Designing a nanobody against a helical surface of TnpV

A binder at this site must cover nonpolar patches on helices that are also lined with arginine, lysine and glutamate, and burying those charges costs them their hydrogen bonds to water. The target is the transposon-encoded protein TnpV from Thomasclavelia cocleata, possibly a single domain of it. All structures and binding effects described here are predictions, and none has been measured.

Target sequence: MINKDNTNNKIQFEKIGDIYYPVFNDMQPSLGFYAKKRKEYLKKYYPHQYVQLLKDKQYKKRLFILNCYCEQLYQKRKEKILKRYTTISKTQLKNISTEIQMNTLNEYVYQTKEVIFDGKDFKISE

Starting nanobody: DVQLVESGGGLVNPGGSLRLSCAASGRTFRSRAYGWFRQAPGKEREFVVAIGYNGNTKDAVSLEGRFTISRDNAKNTVYLQINSLRPEDTAVYYCASGLVFAALGPNPEDAFDYWGQGTLVTVSS

Modelled complex:
């Protein structure tokens, strides 16, 4: 489902289910953290797969959608956990944040099969 | 999402040792934290030990190091080694899974969102 988000000049956001992701007209935005990690992972460990994916016209879009999903998942998980605390030390916040980031990387980024958005949810490709 | 199945419980003599296993389902095993809890008859469930995704552990101080947790990411399995068993160790032992080891606080149960059915350990008196 497409939803108007923010009409702020060059970048608009689309809502599909509970996920917001940027809608690009003719821009080539920089990759986000999770998208960069996904590319690094494939390039290092699965270079033949990586080269074939670079030929896929939709690969860059899939990376951006994956990154947006991972960023939103990270924030949702962080909020859920931090609700348990009235106060939290700097060190504990860092440790929790690092662990949530690693969860998200292991679930969606450090995977041999592509995680594909089917318009509603992310699925592991067959 | 996460299913946990404990095994290895049984009747043991005082001073003996026992190794409990916890088989976990799902592709997220290596990213999660795991813990062992126990509940003796008529008592509240208590924390025993936990292990994070990176192998760091935290024990209940009162258990004097007799309980050792380990994990095998290749087999999606968590273990509890119990040494020098005492009659007061008689309890149902539960495996639990949580998202973040670093979220262990004053109430360790709060860090865990999935629980096994438990396995009974009985230490003869």
């Amino acid at each position: 489902m497409i939803n108007k988000d923010n009409t702020n000049n060059k970048i608009q956001f689309e809502k599909i289910g509970d996920i917001y992701y940027p809608v690009f007209n003719d821009m080539q935005p920089s990759l986000g953290f999770y998208a960069k990690k996904r590319k690094e992972y494939l390039k290092k460990y699965y270079p033949h797969q990586y080269v074939q994916l670079l030929k896929d016209k939709q690969y860059k879009k899939r990376l951006f959608i994956l990154n947006c999903y991972c960023e939103q998942l990270y924030q949702k998980r962080k909020e859920k956990i931090l609700k348990r605390y009235t106060t939290i030390s700097k060190t504990q916040l860092k440790n929790i944040s690092t662990e949530i980031q690693m969860n998200t990387l292991n679930e969606y980024v450090y995977q041999t099969k592509e995680v594909i958005f089917d318009g509603k949810d992310f699925k592991i490709s067959e | 999402d996460v299913q946990l199945v404990e095994s290895g419980g049984g009747l043991v003599n005082p001073g003996g040792s026992l190794r409990l296993s916890c088989a976990a389902s799902g592709r997220t095993f290596r990213s999660r934290a795991y813990g062992w809890f126990r509940q003796a008859p008529g008592k509240e469930r208590e924390f025993v030990v936990a292990i994070g995704y990176n192998g760091n552990t935290k024990d209940a101080v009162s258990l004097e190091g007799r309980f050792t947790i380990s994990r095998d990411n290749a087999k999606n399995t968590v273990y509890l080694q119990i040494n020098s068993l005492r009659p007061e160790d008689t309890a149902v032992y539960y495996c639990a899974s949580g998202l973040v080891f670093a979220a262990l606080g004053p109430n360790p149960e709060d860090a865990f969102d999935y629980w096994g059915q438990g396995t009974l350990v009985t230490v003869s008196s």

Numbering runs sequentially along each chain and follows no antibody scheme. Every replacement is in the nanobody, and each round is compared with the template, the best design up to that point.

Round 1 changes valine 100 to tyrosine in CDR3, where the valine rests against the target's Ile81, Ile96 and Glu99. The replacement is predicted to be harmful. No reliable binding arrangement emerges, perhaps because a space suited to a compact, branched side chain cannot take a ring.

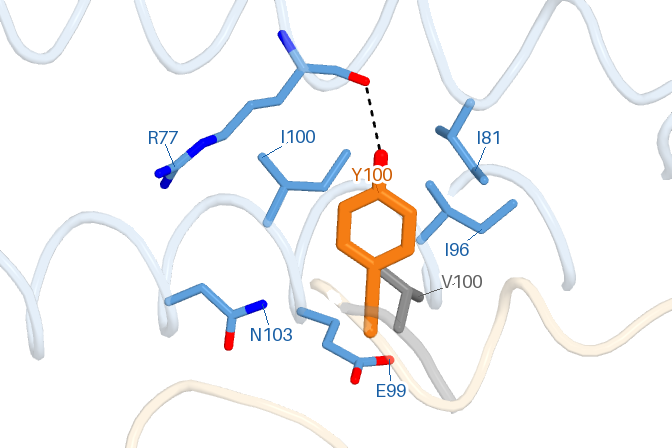
Valine 100 to tyrosine near target Ile81, Ile96 and Glu99, with the old side chain gray, the new one orange and target residues blue. Here and below, any dashes link polar atoms that lie close in one sampled model; only those that persist from model to model count as bonds in the text.

Round 2 combines tyrosine 53 to tryptophan, alanine 103 to tryptophan and aspartate 110 to tyrosine. Tyr53, in CDR2, lies against target Glu99 and Met102, while in CDR3 the backbones of Ala103 and Asp110 hydrogen-bond to target Tyr85 and Arg84, respectively. Predicted binding is weaker. The complex is too uncertain to inspect, and any of these larger side chains could be crowding it.

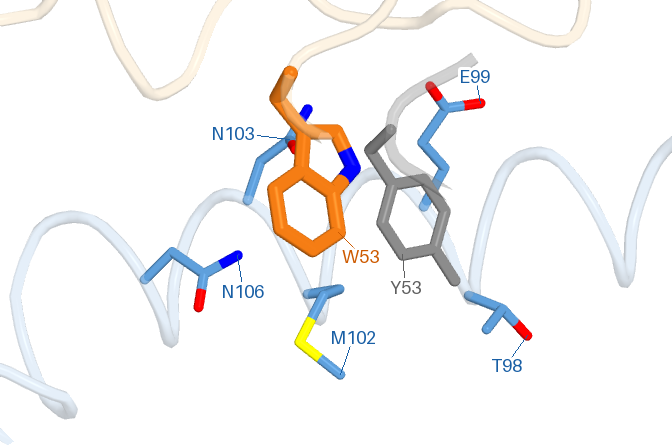
Tyrosine 53 to tryptophan beside target Glu99 and Met102.

Round 3 takes alanine 102 to leucine and alanine 103 to phenylalanine. Ala102 touches target Asn95 and Ile96 and bonds to Glu99 through its backbone, as Ala103 does to Tyr85. The pair is predicted to be damaging. With no dependable structure, one can only infer that added bulk at either position keeps the CDR3 backbone from its partners.

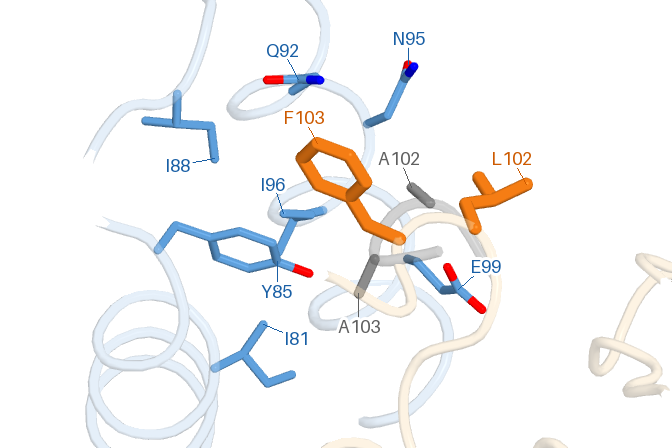
Alanine 102 to leucine and alanine 103 to phenylalanine near target Tyr85, Asn95 and Ile96.

In round 4, phenylalanine 101 to tyrosine accompanies alanine 111 to lysine, both in CDR3. Phe101 makes a backbone hydrogen bond to target Glu99, and Ala111 only grazes Arg84. This variant is predicted to bind more weakly. Its placement is unresolved; lysine may be repelled by the arginine, though the added hydroxyl could also be responsible.

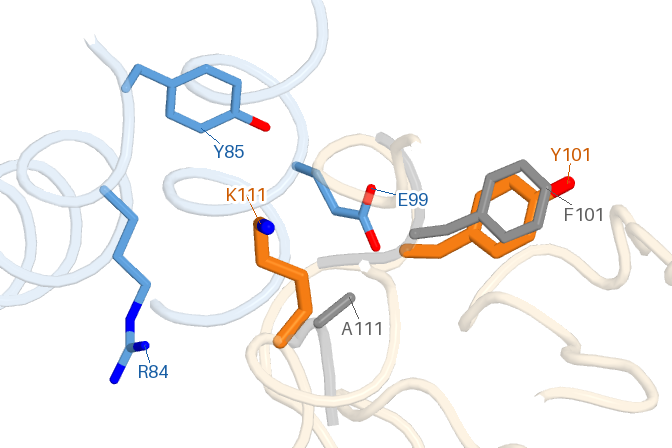
Phenylalanine 101 to tyrosine and alanine 111 to lysine, with target Arg84, Tyr85 and Glu99.

Round 5 brings tyrosine 53 to phenylalanine, leucine 104 to phenylalanine and aspartate 110 to asparagine. Tyr53 meets target Glu99 and Met102, Leu104 in CDR3 brushes Gln92, and Asp110's backbone bonds to Arg84. Together they are predicted to be harmful. No trustworthy complex results, and the original contacts do not explain why.

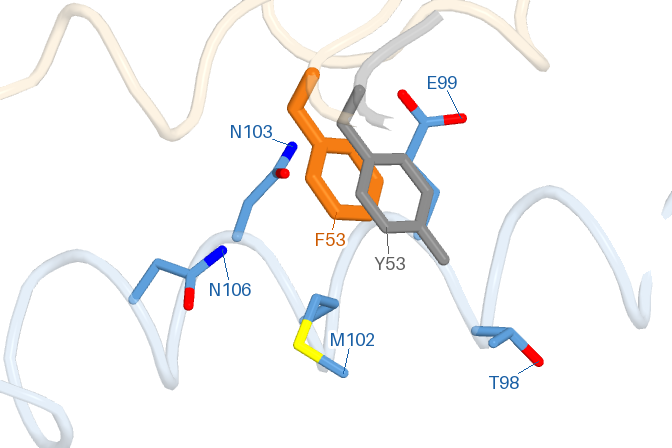
Tyrosine 53 to phenylalanine near target Glu99 and Met102.

Round 6 tests aspartate 110 to asparagine alone, at the residue whose backbone bonds to target Arg84. It is predicted to be helpful and enters the template. Asn110 keeps that bond, adds one to the arginine's backbone, and settles against Arg84 and Tyr85. An amide can donate a hydrogen bond where a carboxylate cannot, which may explain the gain. Elsewhere, binder Ser31 and Leu104 gain bonds to target Glu107 and Gln92, respectively, while binder Arg27 loses its bond to the Glu107 backbone. Round 5's loss therefore probably involves one or both phenylalanines.

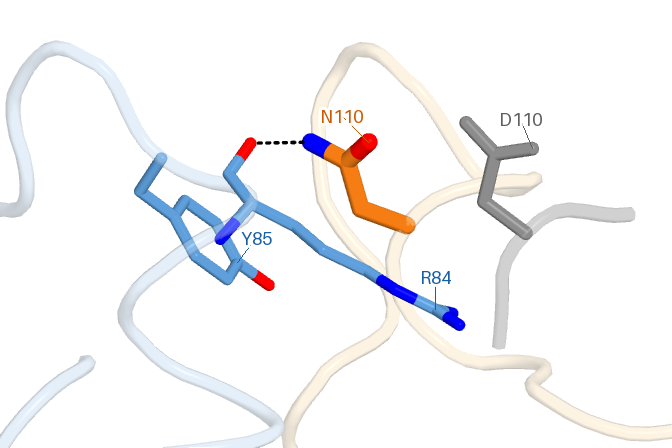
Aspartate 110 to asparagine beside target Arg84 and Tyr85.

Round 7 joins serine 31 to glycine, leucine 99 to methionine and aspartate 113 to asparagine. Ser31, in CDR1, hydrogen-bonds to target Asn103 and Glu107. In CDR3, Leu99 leans on target Arg77 and Ile81, and Asp113 forms a salt bridge with Lys80. Predicted binding is much weaker. No clear arrangement survives, and the lost hydroxyl, altered shape and lost charge cannot be separated.

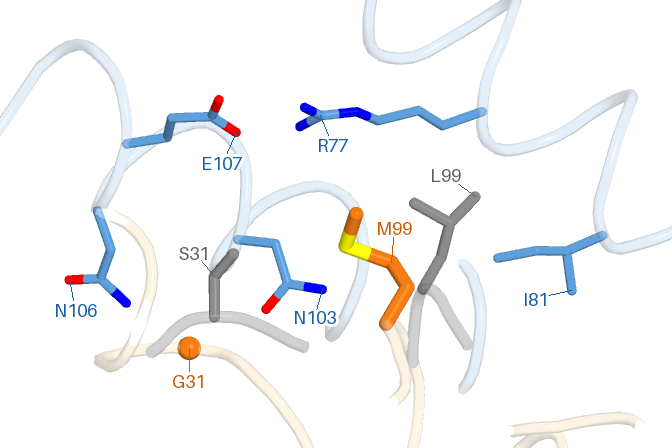
Serine 31 to glycine and leucine 99 to methionine near target Arg77, Ile81, Asn103 and Glu107.

Round 8 changes phenylalanine 112 to leucine, at a CDR3 position that reaches target Arg84 through a backbone hydrogen bond. This is predicted to be severely damaging. The binder has no convincing placement, which a backbone contact alone does not explain. The ring may support the loop's own fold.

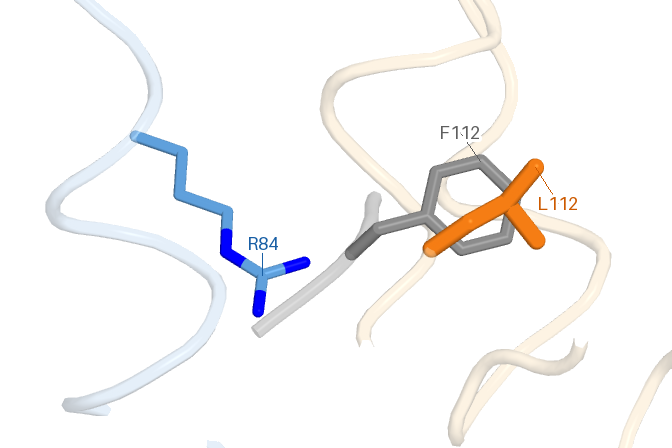
Phenylalanine 112 to leucine near target Arg84.

Round 9 tries tyrosine 114 to lysine at the end of CDR3, where the tyrosine skims target Lys80. The replacement is predicted to be harmless, with about the same binding, and the template is unchanged. Lys114 finds no lasting partner, suggesting that it points into solvent, while binder Arg27 picks up contacts with target Tyr108 and Phe122.

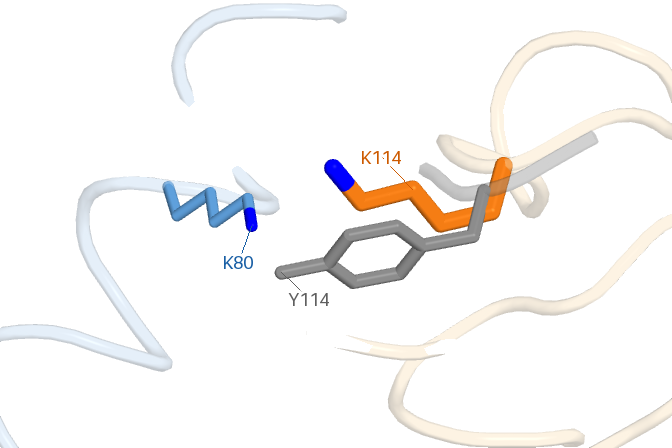
Tyrosine 114 to lysine near target Lys80.

Round 10 pairs threonine 28 to tyrosine with serine 31 to threonine in CDR1. Thr28 touches target Glu107, and Ser31 bonds to Asn103 and Glu107. The pair is predicted to be advantageous, and both are carried forward. Tyr28 spans target Glu107 and Tyr108 and hydrogen-bonds to the latter. Thr31 preserves serine's bonds while also pressing against Glu107, and binder Arg27 bonds to the target's Phe122 backbone. Either replacement may contribute by covering more surface while still offering a hydroxyl.

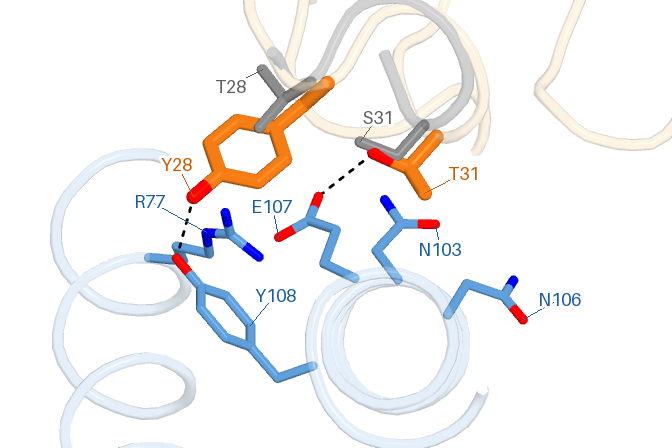
Threonine 28 to tyrosine and serine 31 to threonine near target Asn103, Glu107 and Tyr108.

Round 11 makes the replacements tyrosine 28 to asparagine and valine 100 to methionine. Tyr28 covers target Glu107 and Tyr108, and Val100 sits against Ile81, Glu99 and Ile100. The variant is predicted to bind far more weakly. No credible complex forms in the model; losing the ring, lengthening the valine, or both could account for this.

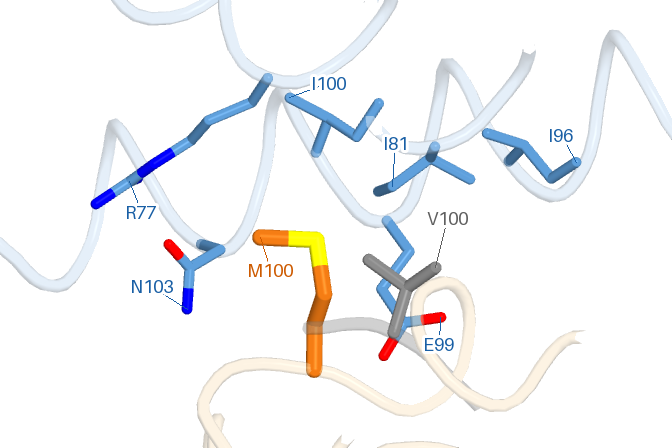
Valine 100 to methionine among target Ile81, Ile96, Glu99 and Ile100.

Round 12 combines tyrosine 53 to serine, aspartate 113 to glutamine and tyrosine 114 to tryptophan. Tyr53 lies on target Glu99 and Met102, Asp113 forms salt bridges with Lys80 and Arg84, and Tyr114 has no stable partner. Predicted binding is stronger, and all three join the template. Ser53 scarcely reaches target Asn103, while Gln113, Trp114 and binder Leu99 all rest against Lys80. Binder Val100 regains target Ile96, although Asn110's own backbone loses its bond to Arg84 and binder Arg32 comes near the like-charged Arg77. Enclosing the lysine's hydrocarbon stem may outweigh the lost salt bridges, but no single replacement can be credited.

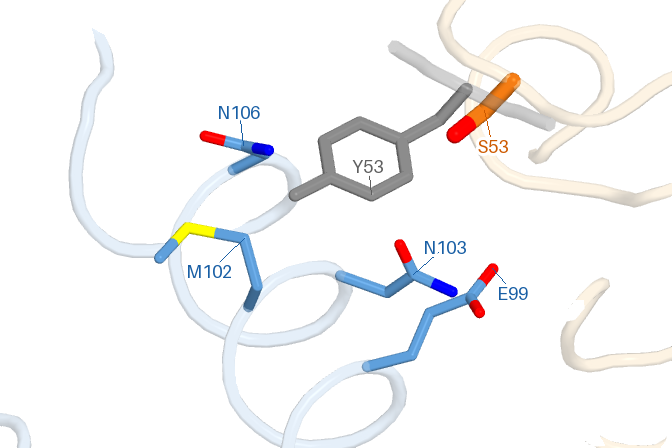
Tyrosine 53 to serine near target Glu99, Met102 and Asn103.

Round 13 changes leucine 99 to valine. The leucine contacts target Arg77, Lys80 and Ile81, with a backbone bond to Asn103. Shortening it is predicted to be very harmful. The model cannot place the variant reliably, possibly because valine branches too near the backbone to fill the same space.

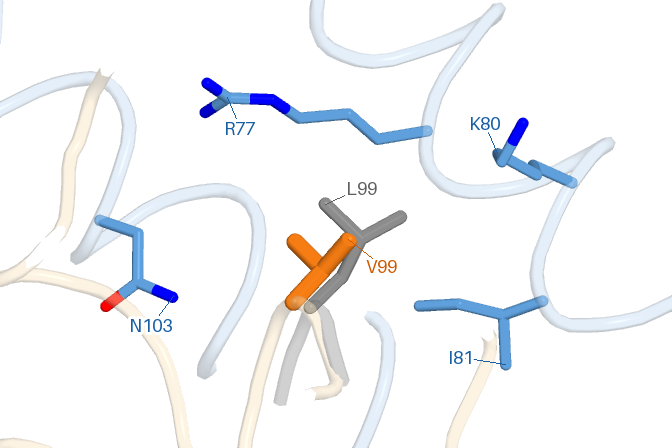
Leucine 99 to valine, overlaid on the template's pose, with target Arg77, Lys80, Ile81 and Asn103.

Round 14 groups threonine 31 to valine, glutamate 109 to glycine and asparagine 110 to serine. Thr31 bonds to target Asn103 and Glu107, Glu109 in CDR3 grazes Arg84, and Asn110 engages Arg84 and Tyr85. Predicted binding is far weaker. Val31 keeps the packing and backbone bond but cannot hydrogen-bond to Glu107. Gly109 and Ser110 make only glancing contact with Arg84, and binder Trp114 leaves target Lys80. The missing polar bonds are plausible causes, as is a looser loop.

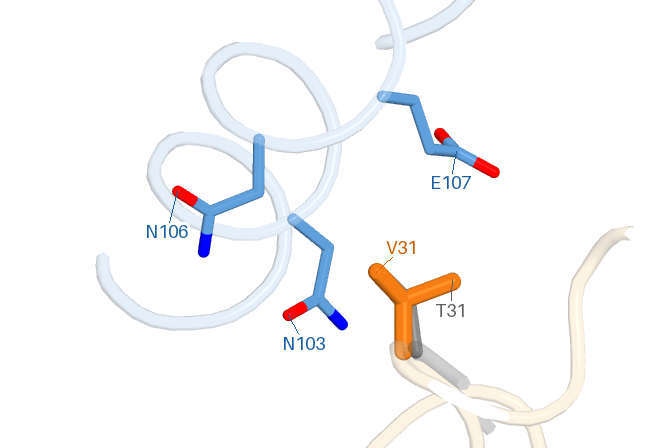
Threonine 31 to valine beside target Asn103, Asn106 and Glu107.

Round 15 tests threonine 31 to alanine alone, at the same contact with target Asn103 and Glu107. It is predicted to be highly damaging. No dependable structure emerges. Glycine, valine and alanine here all appear in variants with weaker predicted binding, which suggests that the hydroxyl shared by serine and threonine matters.

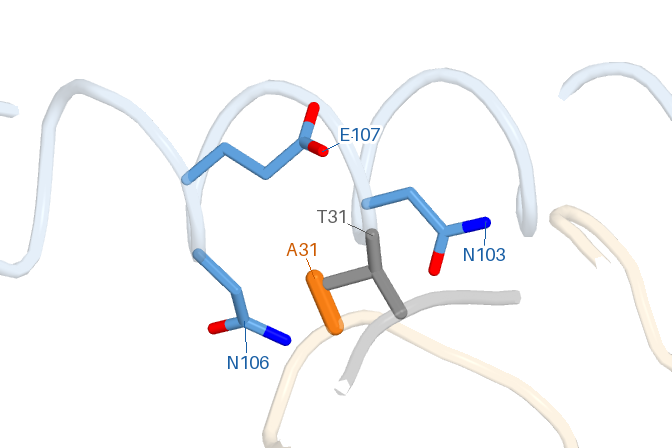
Threonine 31 to alanine beside target Asn103, Asn106 and Glu107.

Round 16 changes tyrosine 28 to aspartate, where the ring lies across target Glu107 and Tyr108. This variant is predicted to bind much more weakly. Its position on the target is uncertain, but aspartate probably both uncovers that surface and repels Glu107.

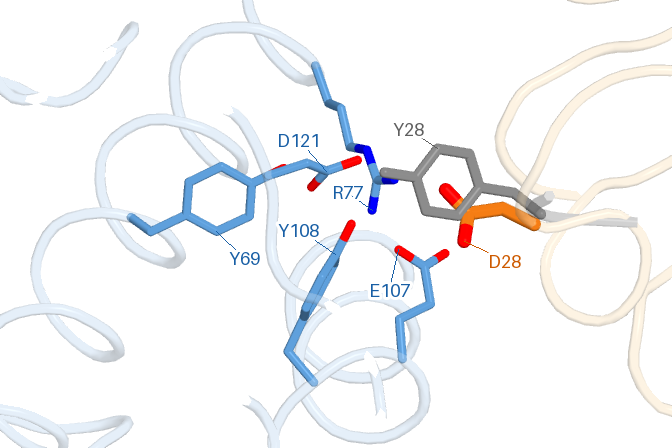
Tyrosine 28 to aspartate, overlaid on the template's pose, near target Glu107, Tyr108 and Asp121.

The best design overall is the round 12 template, carrying Tyr28, Thr31, Ser53, Asn110, Gln113 and Trp114. It is predicted to bind far more tightly than the starting nanobody, with moderate confidence in the modelled interface.

Final nanobody: DVQLVESGGGLVNPGGSLRLSCAASGRYFRTRAYGWFRQAPGKEREFVVAIGSNGNTKDAVSLEGRFTISRDNAKNTVYLQINSLRPEDTAVYYCASGLVFAALGPNPENAFQWWGQGTLVTVSS

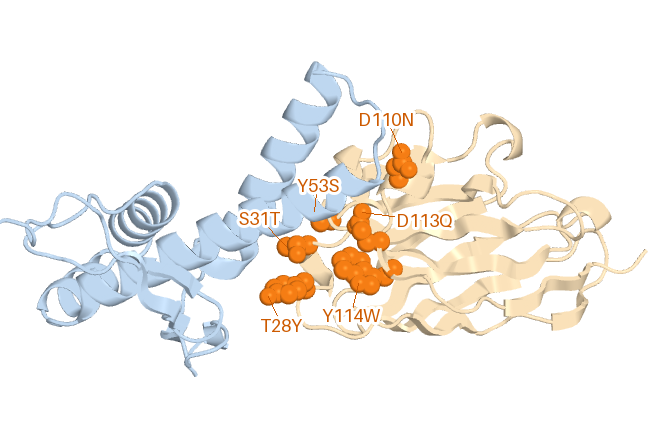
The whole final complex, with the target pale blue, the binder pale orange and side chains that differ from the start as orange spheres.

The predictions favor a close-fitting CDR3, with Leu99 against target Arg77, Lys80 and Ile81, and Val100 among the target's isoleucines. Small residues at binder positions 102 and 103 appear to help the loop's backbone reach target Tyr85, Gln92 and Glu99. An amide at binder position 110 suits target Arg84, and Phe112 is worth keeping. Gln113 and Trp114 against target Lys80 are favored only as a set with Ser53. In CDR1, the predictions favor a small hydroxyl-bearing side chain at 31 for target Glu107 and tyrosine at 28 for Glu107 and Tyr108, while Arg27 reaches target Asp121 and Phe122. They argue against extra bulk at binder positions 100, 102 and 103, shortening Leu99, removing the hydroxyl at 31, and placing an acid at 28.